The target was a CheW-like domain-containing protein from Entotheonella, possibly a single domain of the full protein. Its site consisted largely of strands, bordered by loops and helical turns.

Target sequence: MLLLPQRDVRTLESVLDIHTGHPPARGVGWLSYDHQEWPVYGMDAALNPVSDVPASQRICTLLILAEGYFGLLCSDITTVQGSAVEFRPLPPAMAKPNTPLSALALFRDRVGLVSTTMALAAHFHVNVATLTIT

Starting 64-residue minibinder: MSKLSKKELELYKSKKLVILNISGKSFAEELEEYREKKKKGISFKDAYSALAIEAWEEELEKKR

Co-folded model of the target and the binder:
Amino acid sequence: MLLLPQRDVRTLESVLDIHTGHPPARGVGWLSYDHQEWPVYGMDAALNPVSDVPASQRICTLLILAEGYFGLLCSDITTVQGSAVEFRPLPPAMAKPNTPLSALALFRDRVGLVSTTMALAAHFHVNVATLTIT
Amino acid sequence: MSKLSKKELELYKSKKLVILNISGKSFAEELEEYREKKKKGISFKDAYSALAIEAWEEELEKKR
Repeated sequence: MLLLPQRDVRTLESVLDIHTGHPPARGVGWLSYDHQEWPVYGMDAALNPVSDVPASQRICTLLILAEGYFGLLCSDITTVQGSAVEFRPLPPAMAKPNTPLSALALFRDRVGLVSTTMALAAHFHVNVATLTIT
Repeated sequence: MSKLSKKELELYKSKKLVILNISGKSFAEELEEYREKKKKGISFKDAYSALAIEAWEEELEKKR
């Protein structure tokens, strides 16, 4: 479970709308939105970028950057009030250099991982030049 | 780099958050897998869901 601010999500799109013919580096394809093409990314259980849309992933979340967007694959999306979440430091085993993760989130009867849109963009090496071509 | 600032943390606490399932597995499935691996002594160094569950169980023990 990955937690992000809801305000960072521009829209939700179907993975069926992803153009996979010529994917970006570390990505699965491109999504047309607002008259431009935006790179789309997914991750495995180790947070490594995947090269193909996994069969379990059906949603592309379009995340807001300062100068554009990028897509992140997921199988489902829900919400929680931030006030209902207990935040904890990452365990030492997860506190690797350049990790996209910021904290543990304890909520209800489960646990998730907190990130930021900027840290995810850095993790995928989102290329600003590909966001502004046209 | 990976840490939220005090301002960022307060923003997260004051706003609605999205929860993205990036594994394709339910929490119950991931918890069962974690418990099987732990019982067998199998490493989960690169399994971030298992590491998160381990830390979560430690936090629950502190609350007892």

The binder's strand paired with target backbone around L2–Q6 and S75–V80, while its helices met the surrounding surface. All structures and binding outcomes were computed, not measured. Each mutant was compared with the working design, the best so far, and mutated positions always belong to the binder.

The first mutation, I19→V, altered a strand residue lying against target M1, L3, V80 and F107. All told, the mutant was predicted to bind no differently and was set aside. Valine kept those contacts and the backbone hydrogen bond to target T78, suggesting that isoleucine's extra carbon was dispensable.

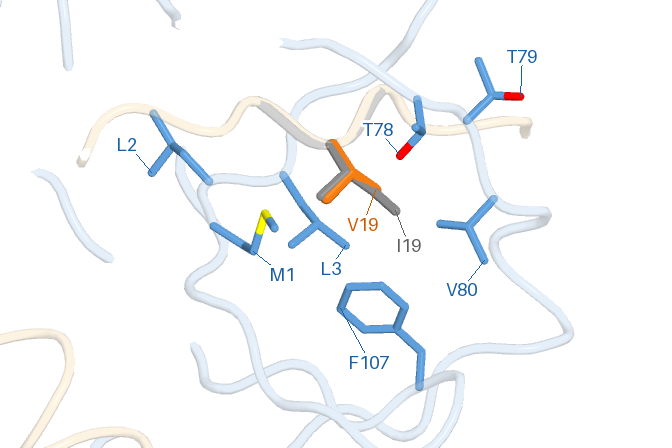
I19→V, with the old side chain gray, the new one orange, and target residues including M1, L3, V80 and F107 blue. Each close-up shows one of several predicted models, with close polar atoms joined by dashes; the text counts only contacts that most of the models share.

In L11→E + L17→V, the first helix's L11 had grazed target R7, and the strand's L17 had touched target L4 and G82. We would expect weaker binding than the working design's, so both were dropped. Glutamate formed a salt bridge with target R7, while valine exchanged target L4 for L3 and V80. That altered fit may have outweighed the charge pair.

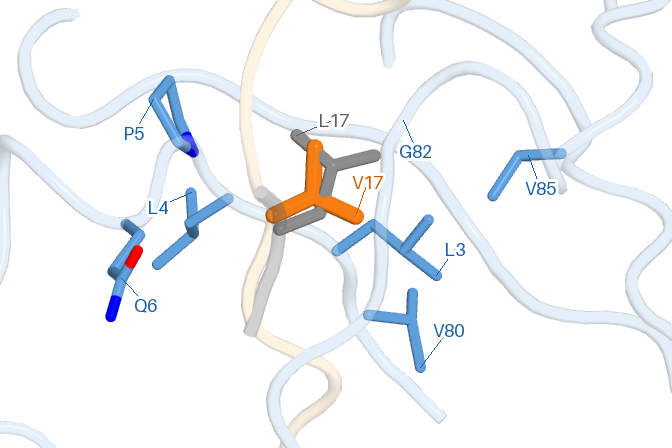
L17→V beside target L3, L4, V80 and G82.

D46→N replaced a loop aspartate that formed a salt bridge with target K96. The modelled hold tightened, and this became the working design. Asparagine only brushed target A45 and A46, but binder Y48 gained contact with target L113, and binder A55 with target P91. Removing the charge may have let the neighboring helix settle, though the local contacts did not explain the gain.

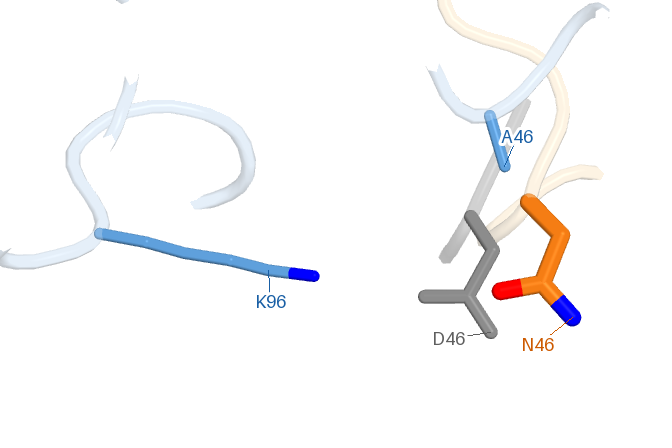
D46→N near target A46 and K96.

I19→V was tried on this new background, again at the patch of target M1, L3, V80 and F107. Overall, predicted binding was no different, and isoleucine stayed. Valine reached the same partners, apparently covering them well enough.

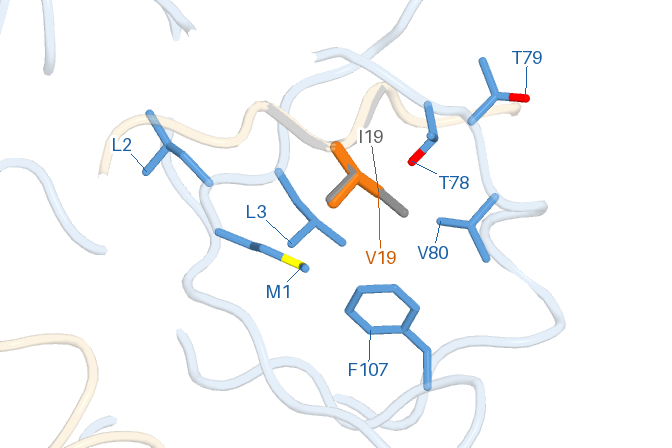
I19→V among target M1, L3, V80 and F107.

L17→F + Y48→D changed the leucine beside target L4 and G82, plus a third-helix tyrosine that touched target A46, L47, M94, L101 and L113. Expected binding fell below the working design's, and the pair was discarded. Phenylalanine added target L3, P5 and F87, while aspartate lost target A46, L113 and a backbone hydrogen bond to A45. Either a crowding ring or a charge among nonpolar residues could have been responsible.

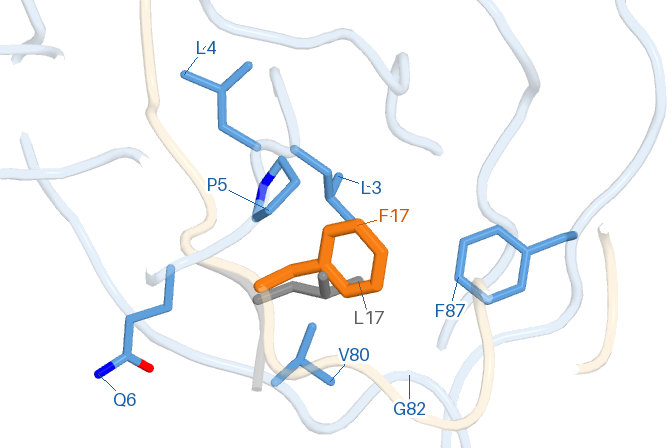
L17→F with target L3, L4, P5, G82 and F87.

L17→V was then tested alone, at the contact with target L4 and G82. The computed hold loosened, so leucine remained. Valine again traded target L4 for L3 and V80. Shorter, and branched close to the backbone, it probably could not reproduce leucine's fit.

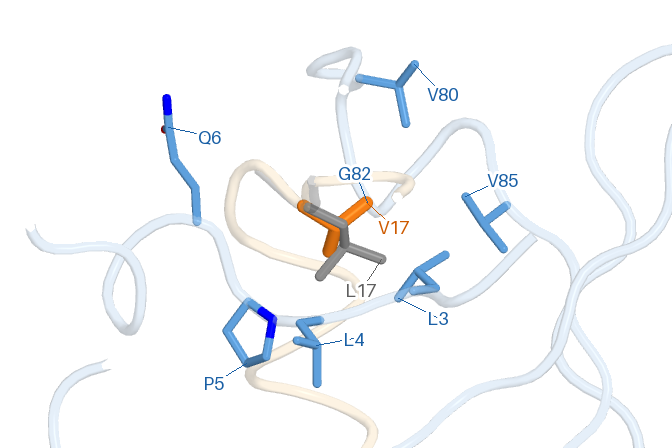
L17→V near target L3, L4, V80 and G82.

V18→A changed the next strand residue, which nestled against target L4, Q6, V9 and I77. On balance, the mutant was predicted to bind more weakly and was not kept. Alanine preserved the backbone hydrogen bond to target L4, but its side chain reached only I77, probably leaving the space underfilled.

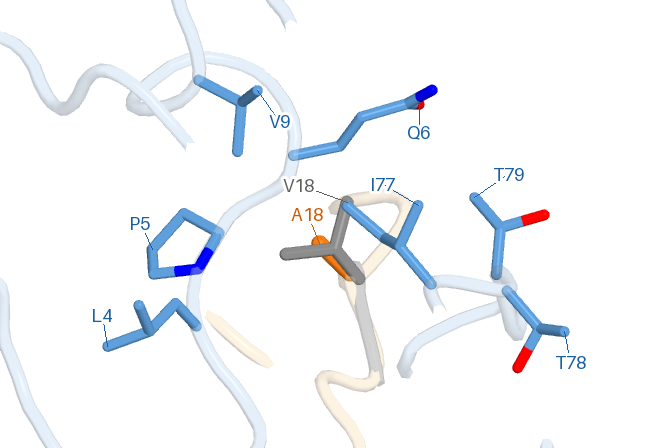
V18→A with target L4, Q6, V9 and I77.

L17→I put an isomer in place of the leucine touching target L4 and G82. We would expect weaker binding here, and the working design stood. Like valine, isoleucine lost target L4 and picked up L3 and V80. With size unchanged, the likely problem was its branching next to the backbone.

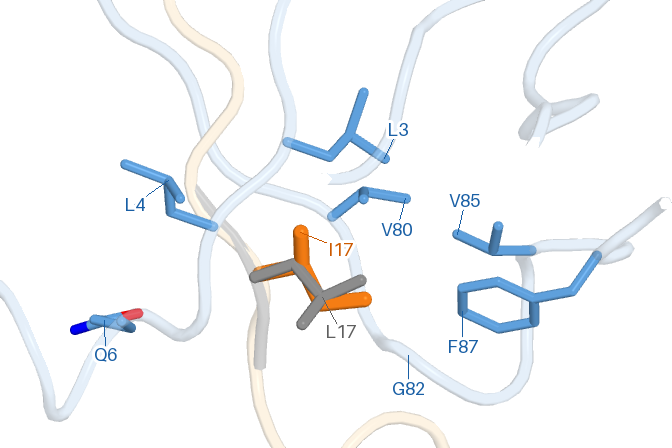
L17→I beside target L3, L4, V80 and G82.

In L4→P + F27→A, the binder's loop residue L4 had touched target S102, and its second helix had laid F27 against target R110 and V111. The predicted hold loosened greatly, and both were rejected. No reliable binding arrangement emerged, so new contacts could not be read. Proline may have distorted the loop, or losing the ring may have removed important support.

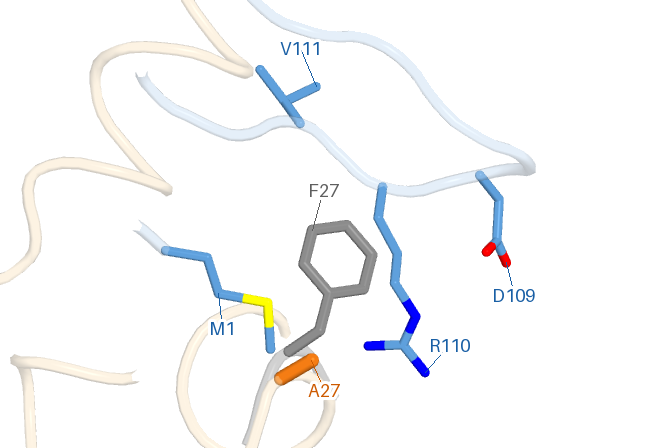
F27→A with target D109, R110 and V111.

A47→N + Y48→P changed a loop alanine that skimmed target A45 and the tyrosine spanning target A46, L47, M94, L101 and L113. All told, this mutant was predicted to bind more strongly, and it became the working design. Asparagine made no consistent contact and proline kept only target A46 and L47, but binder N46 gained a hydrogen bond to target K96. Proline often suits the start of a helix and may have steadied this junction, although neither mutation was tested alone.

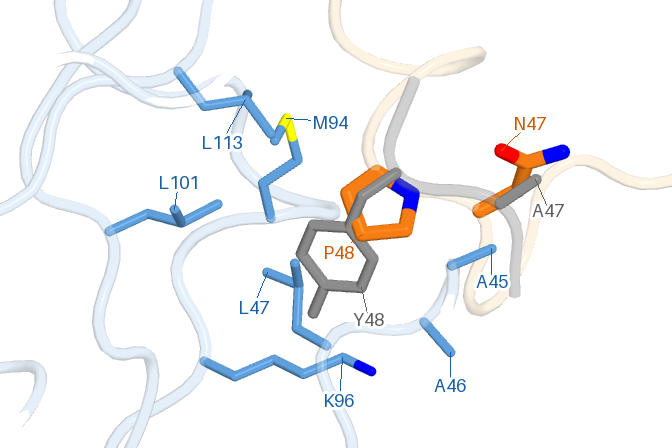
A47→N + Y48→P near target A45, A46, L47, M94 and K96.

I19→V returned in the updated design, where isoleucine still met target M1, L3, V80 and F107. Expected binding was on par with the working design's, which was retained. Every contact survived, again suggesting that either branched hydrophobic residue sufficed.

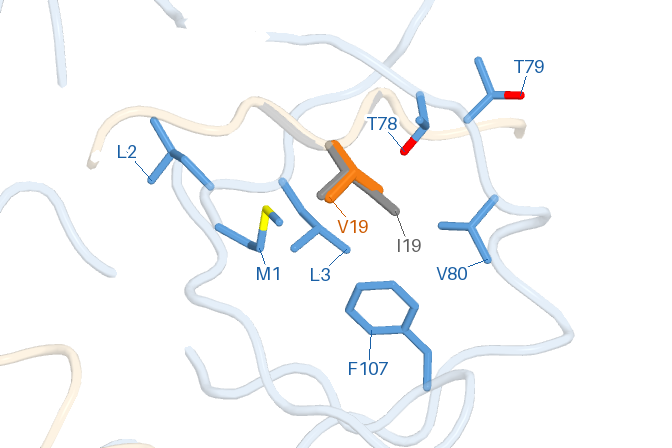
I19→V against target M1, L3, V80 and F107.

K13→V + V18→T combined a first-helix position touching target F87 with the valine contacting target L4, Q6, V9 and I77. The modelled hold slackened, and neither was adopted. V13 preserved lysine's contacts, including a backbone bond to target S83. T18 lost side-chain contact with target L4 and Q6, making it the likelier cause.

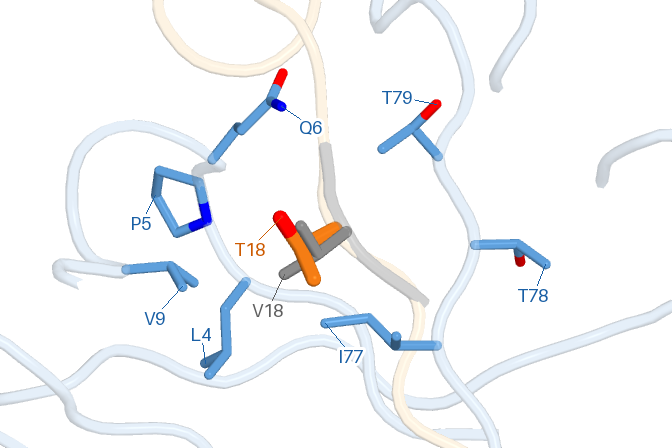
V18→T with target L4, Q6, V9 and I77.

Y12→L replaced a first-helix tyrosine that rested against target P5, F87 and V114 and hydrogen-bonded to the backbone of S115. Overall, predicted binding was weaker, so tyrosine stayed. Leucine kept only target P5 and F87, presumably because it lacked both the ring's reach and its hydroxyl.

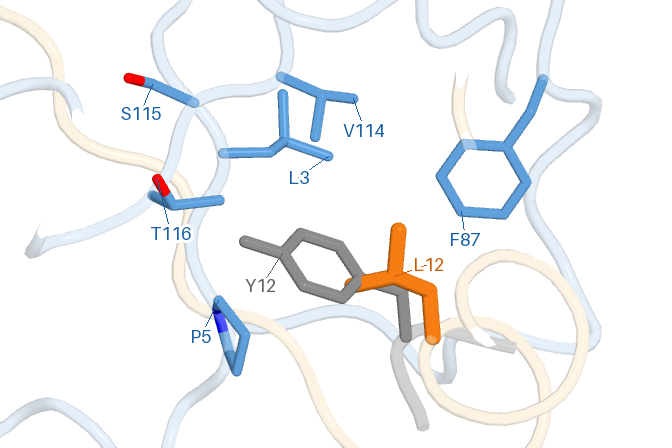
Y12→L among target P5, F87, V114 and S115.

V18→T alone probed the site formed by target L4, Q6, V9 and I77. We would expect it to bind less well than the working design, and it was dropped. Side-chain contact with target L4 and Q6 disappeared, and binder L17 also lost target L4. Threonine resembles valine in shape, so its hydroxyl probably suited these largely nonpolar surroundings poorly.

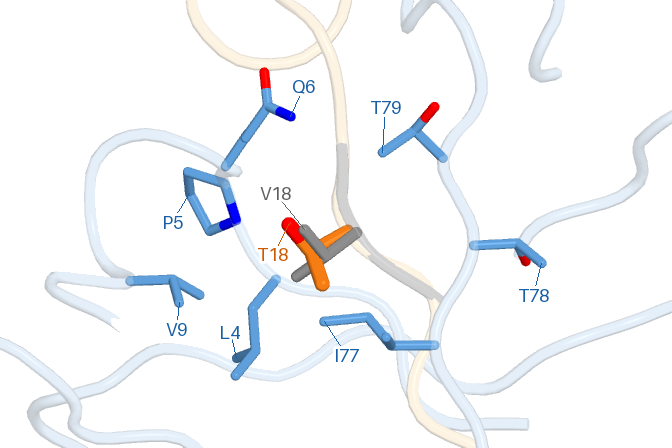
V18→T beside target L4, Q6, V9 and I77.

K16→G + V18→T altered a strand lysine lying along target Q6, T79 and Q81, together with the valine against target L4, Q6, V9 and I77. The computed hold loosened, and the pair was set aside. Glycine kept only the backbone bond to target Q6, while threonine showed its earlier losses. Since V18→T was unfavorable alone, glycine's share was unclear.

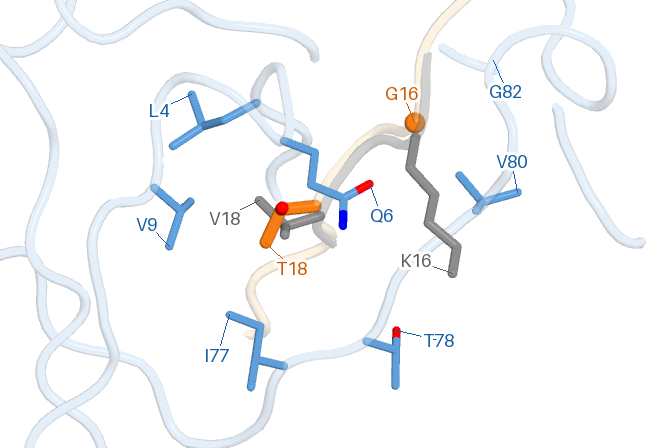
K16→G + V18→T with target L4, Q6, V9 and I77.

L4→H + I19→S changed the binder residues touching, respectively, target S102 and the patch of target M1, L3, V80 and F107. Taken together, they were predicted to weaken binding and were not carried forward. Histidine still met target S102, but serine's side chain reached only target L3. Lost hydrophobic coverage was the likelier explanation, though it was not isolated.

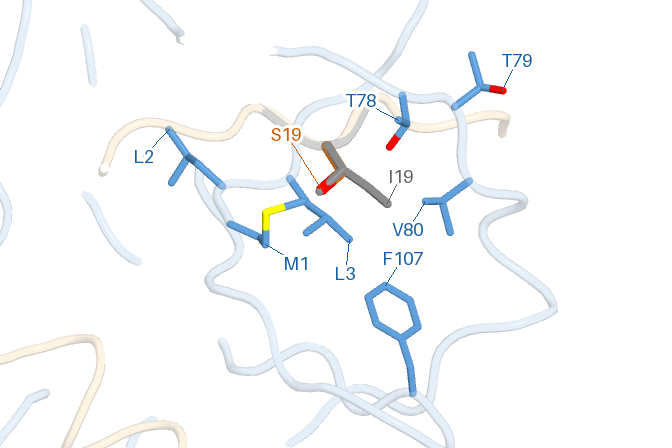
I19→S near target M1, L3, V80 and F107.

S2→L + V18→T paired a loop serine, whose backbone hydrogen-bonded to target S102, with the valine touching target L4, Q6, V9 and I77. Expected binding matched the working design's, which remained in place. Threonine's side chain touched only target V9, while leucine lost the S102 bond but reached target F87, R88, P89 and A103. Those new contacts plausibly offset the penalty seen with V18→T alone.

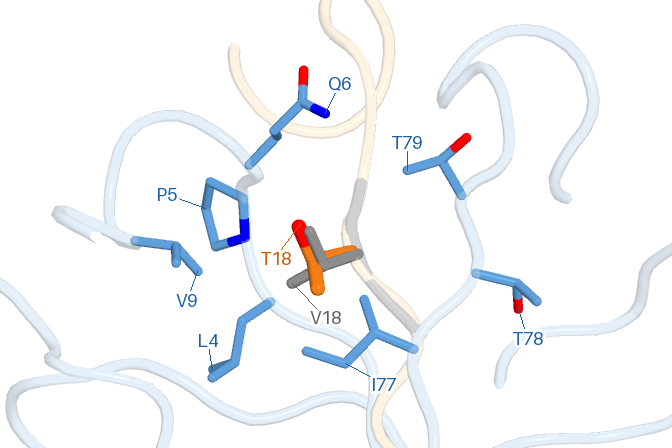
V18→T among target L4, Q6, V9 and I77.

The best design overall carried D46→N + A47→N + Y48→P. It was predicted to bind more strongly than the starting design, with a confidently modelled interface.

Final sequence: MSKLSKKELELYKSKKLVILNISGKSFAEELEEYREKKKKGISFKNNPSALAIEAWEEELEKKR

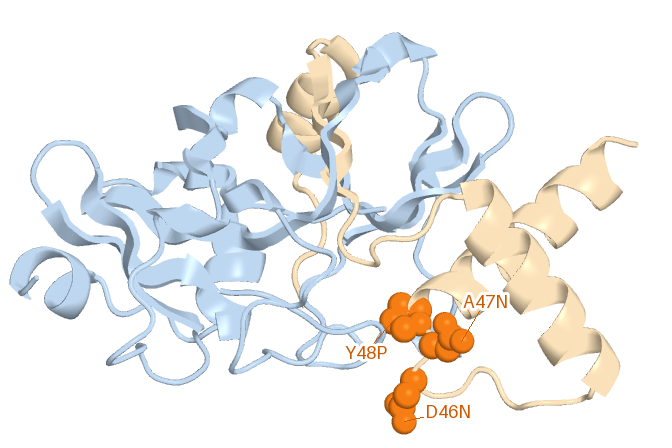
The whole final complex, with the target pale blue, the binder pale orange and side chains differing from the start as orange spheres.

The predictions favored a binder strand paired with the target's backbone and fitted with well-shaped hydrophobic side chains: leucine at 17 against target L4, valine at 18 against target L4, V9 and I77, and isoleucine or valine at 19 over target M1, L3, V80 and F107. Binder position 12 preferred tyrosine, reaching target V114 and S115. Binder W56 and E59 also lay at the interface, by target L106 and R88, but went untested.

Near target A46 and K96, the models favored neutral asparagine at binder position 46, followed by the asparagine–proline pair. Leucine at binder position 2 looked promising, though it was never tried alone. The predictions argued against branching next to the backbone at 17, small or polar residues at 18 and probably 19, and above all the combination L4→P + F27→A.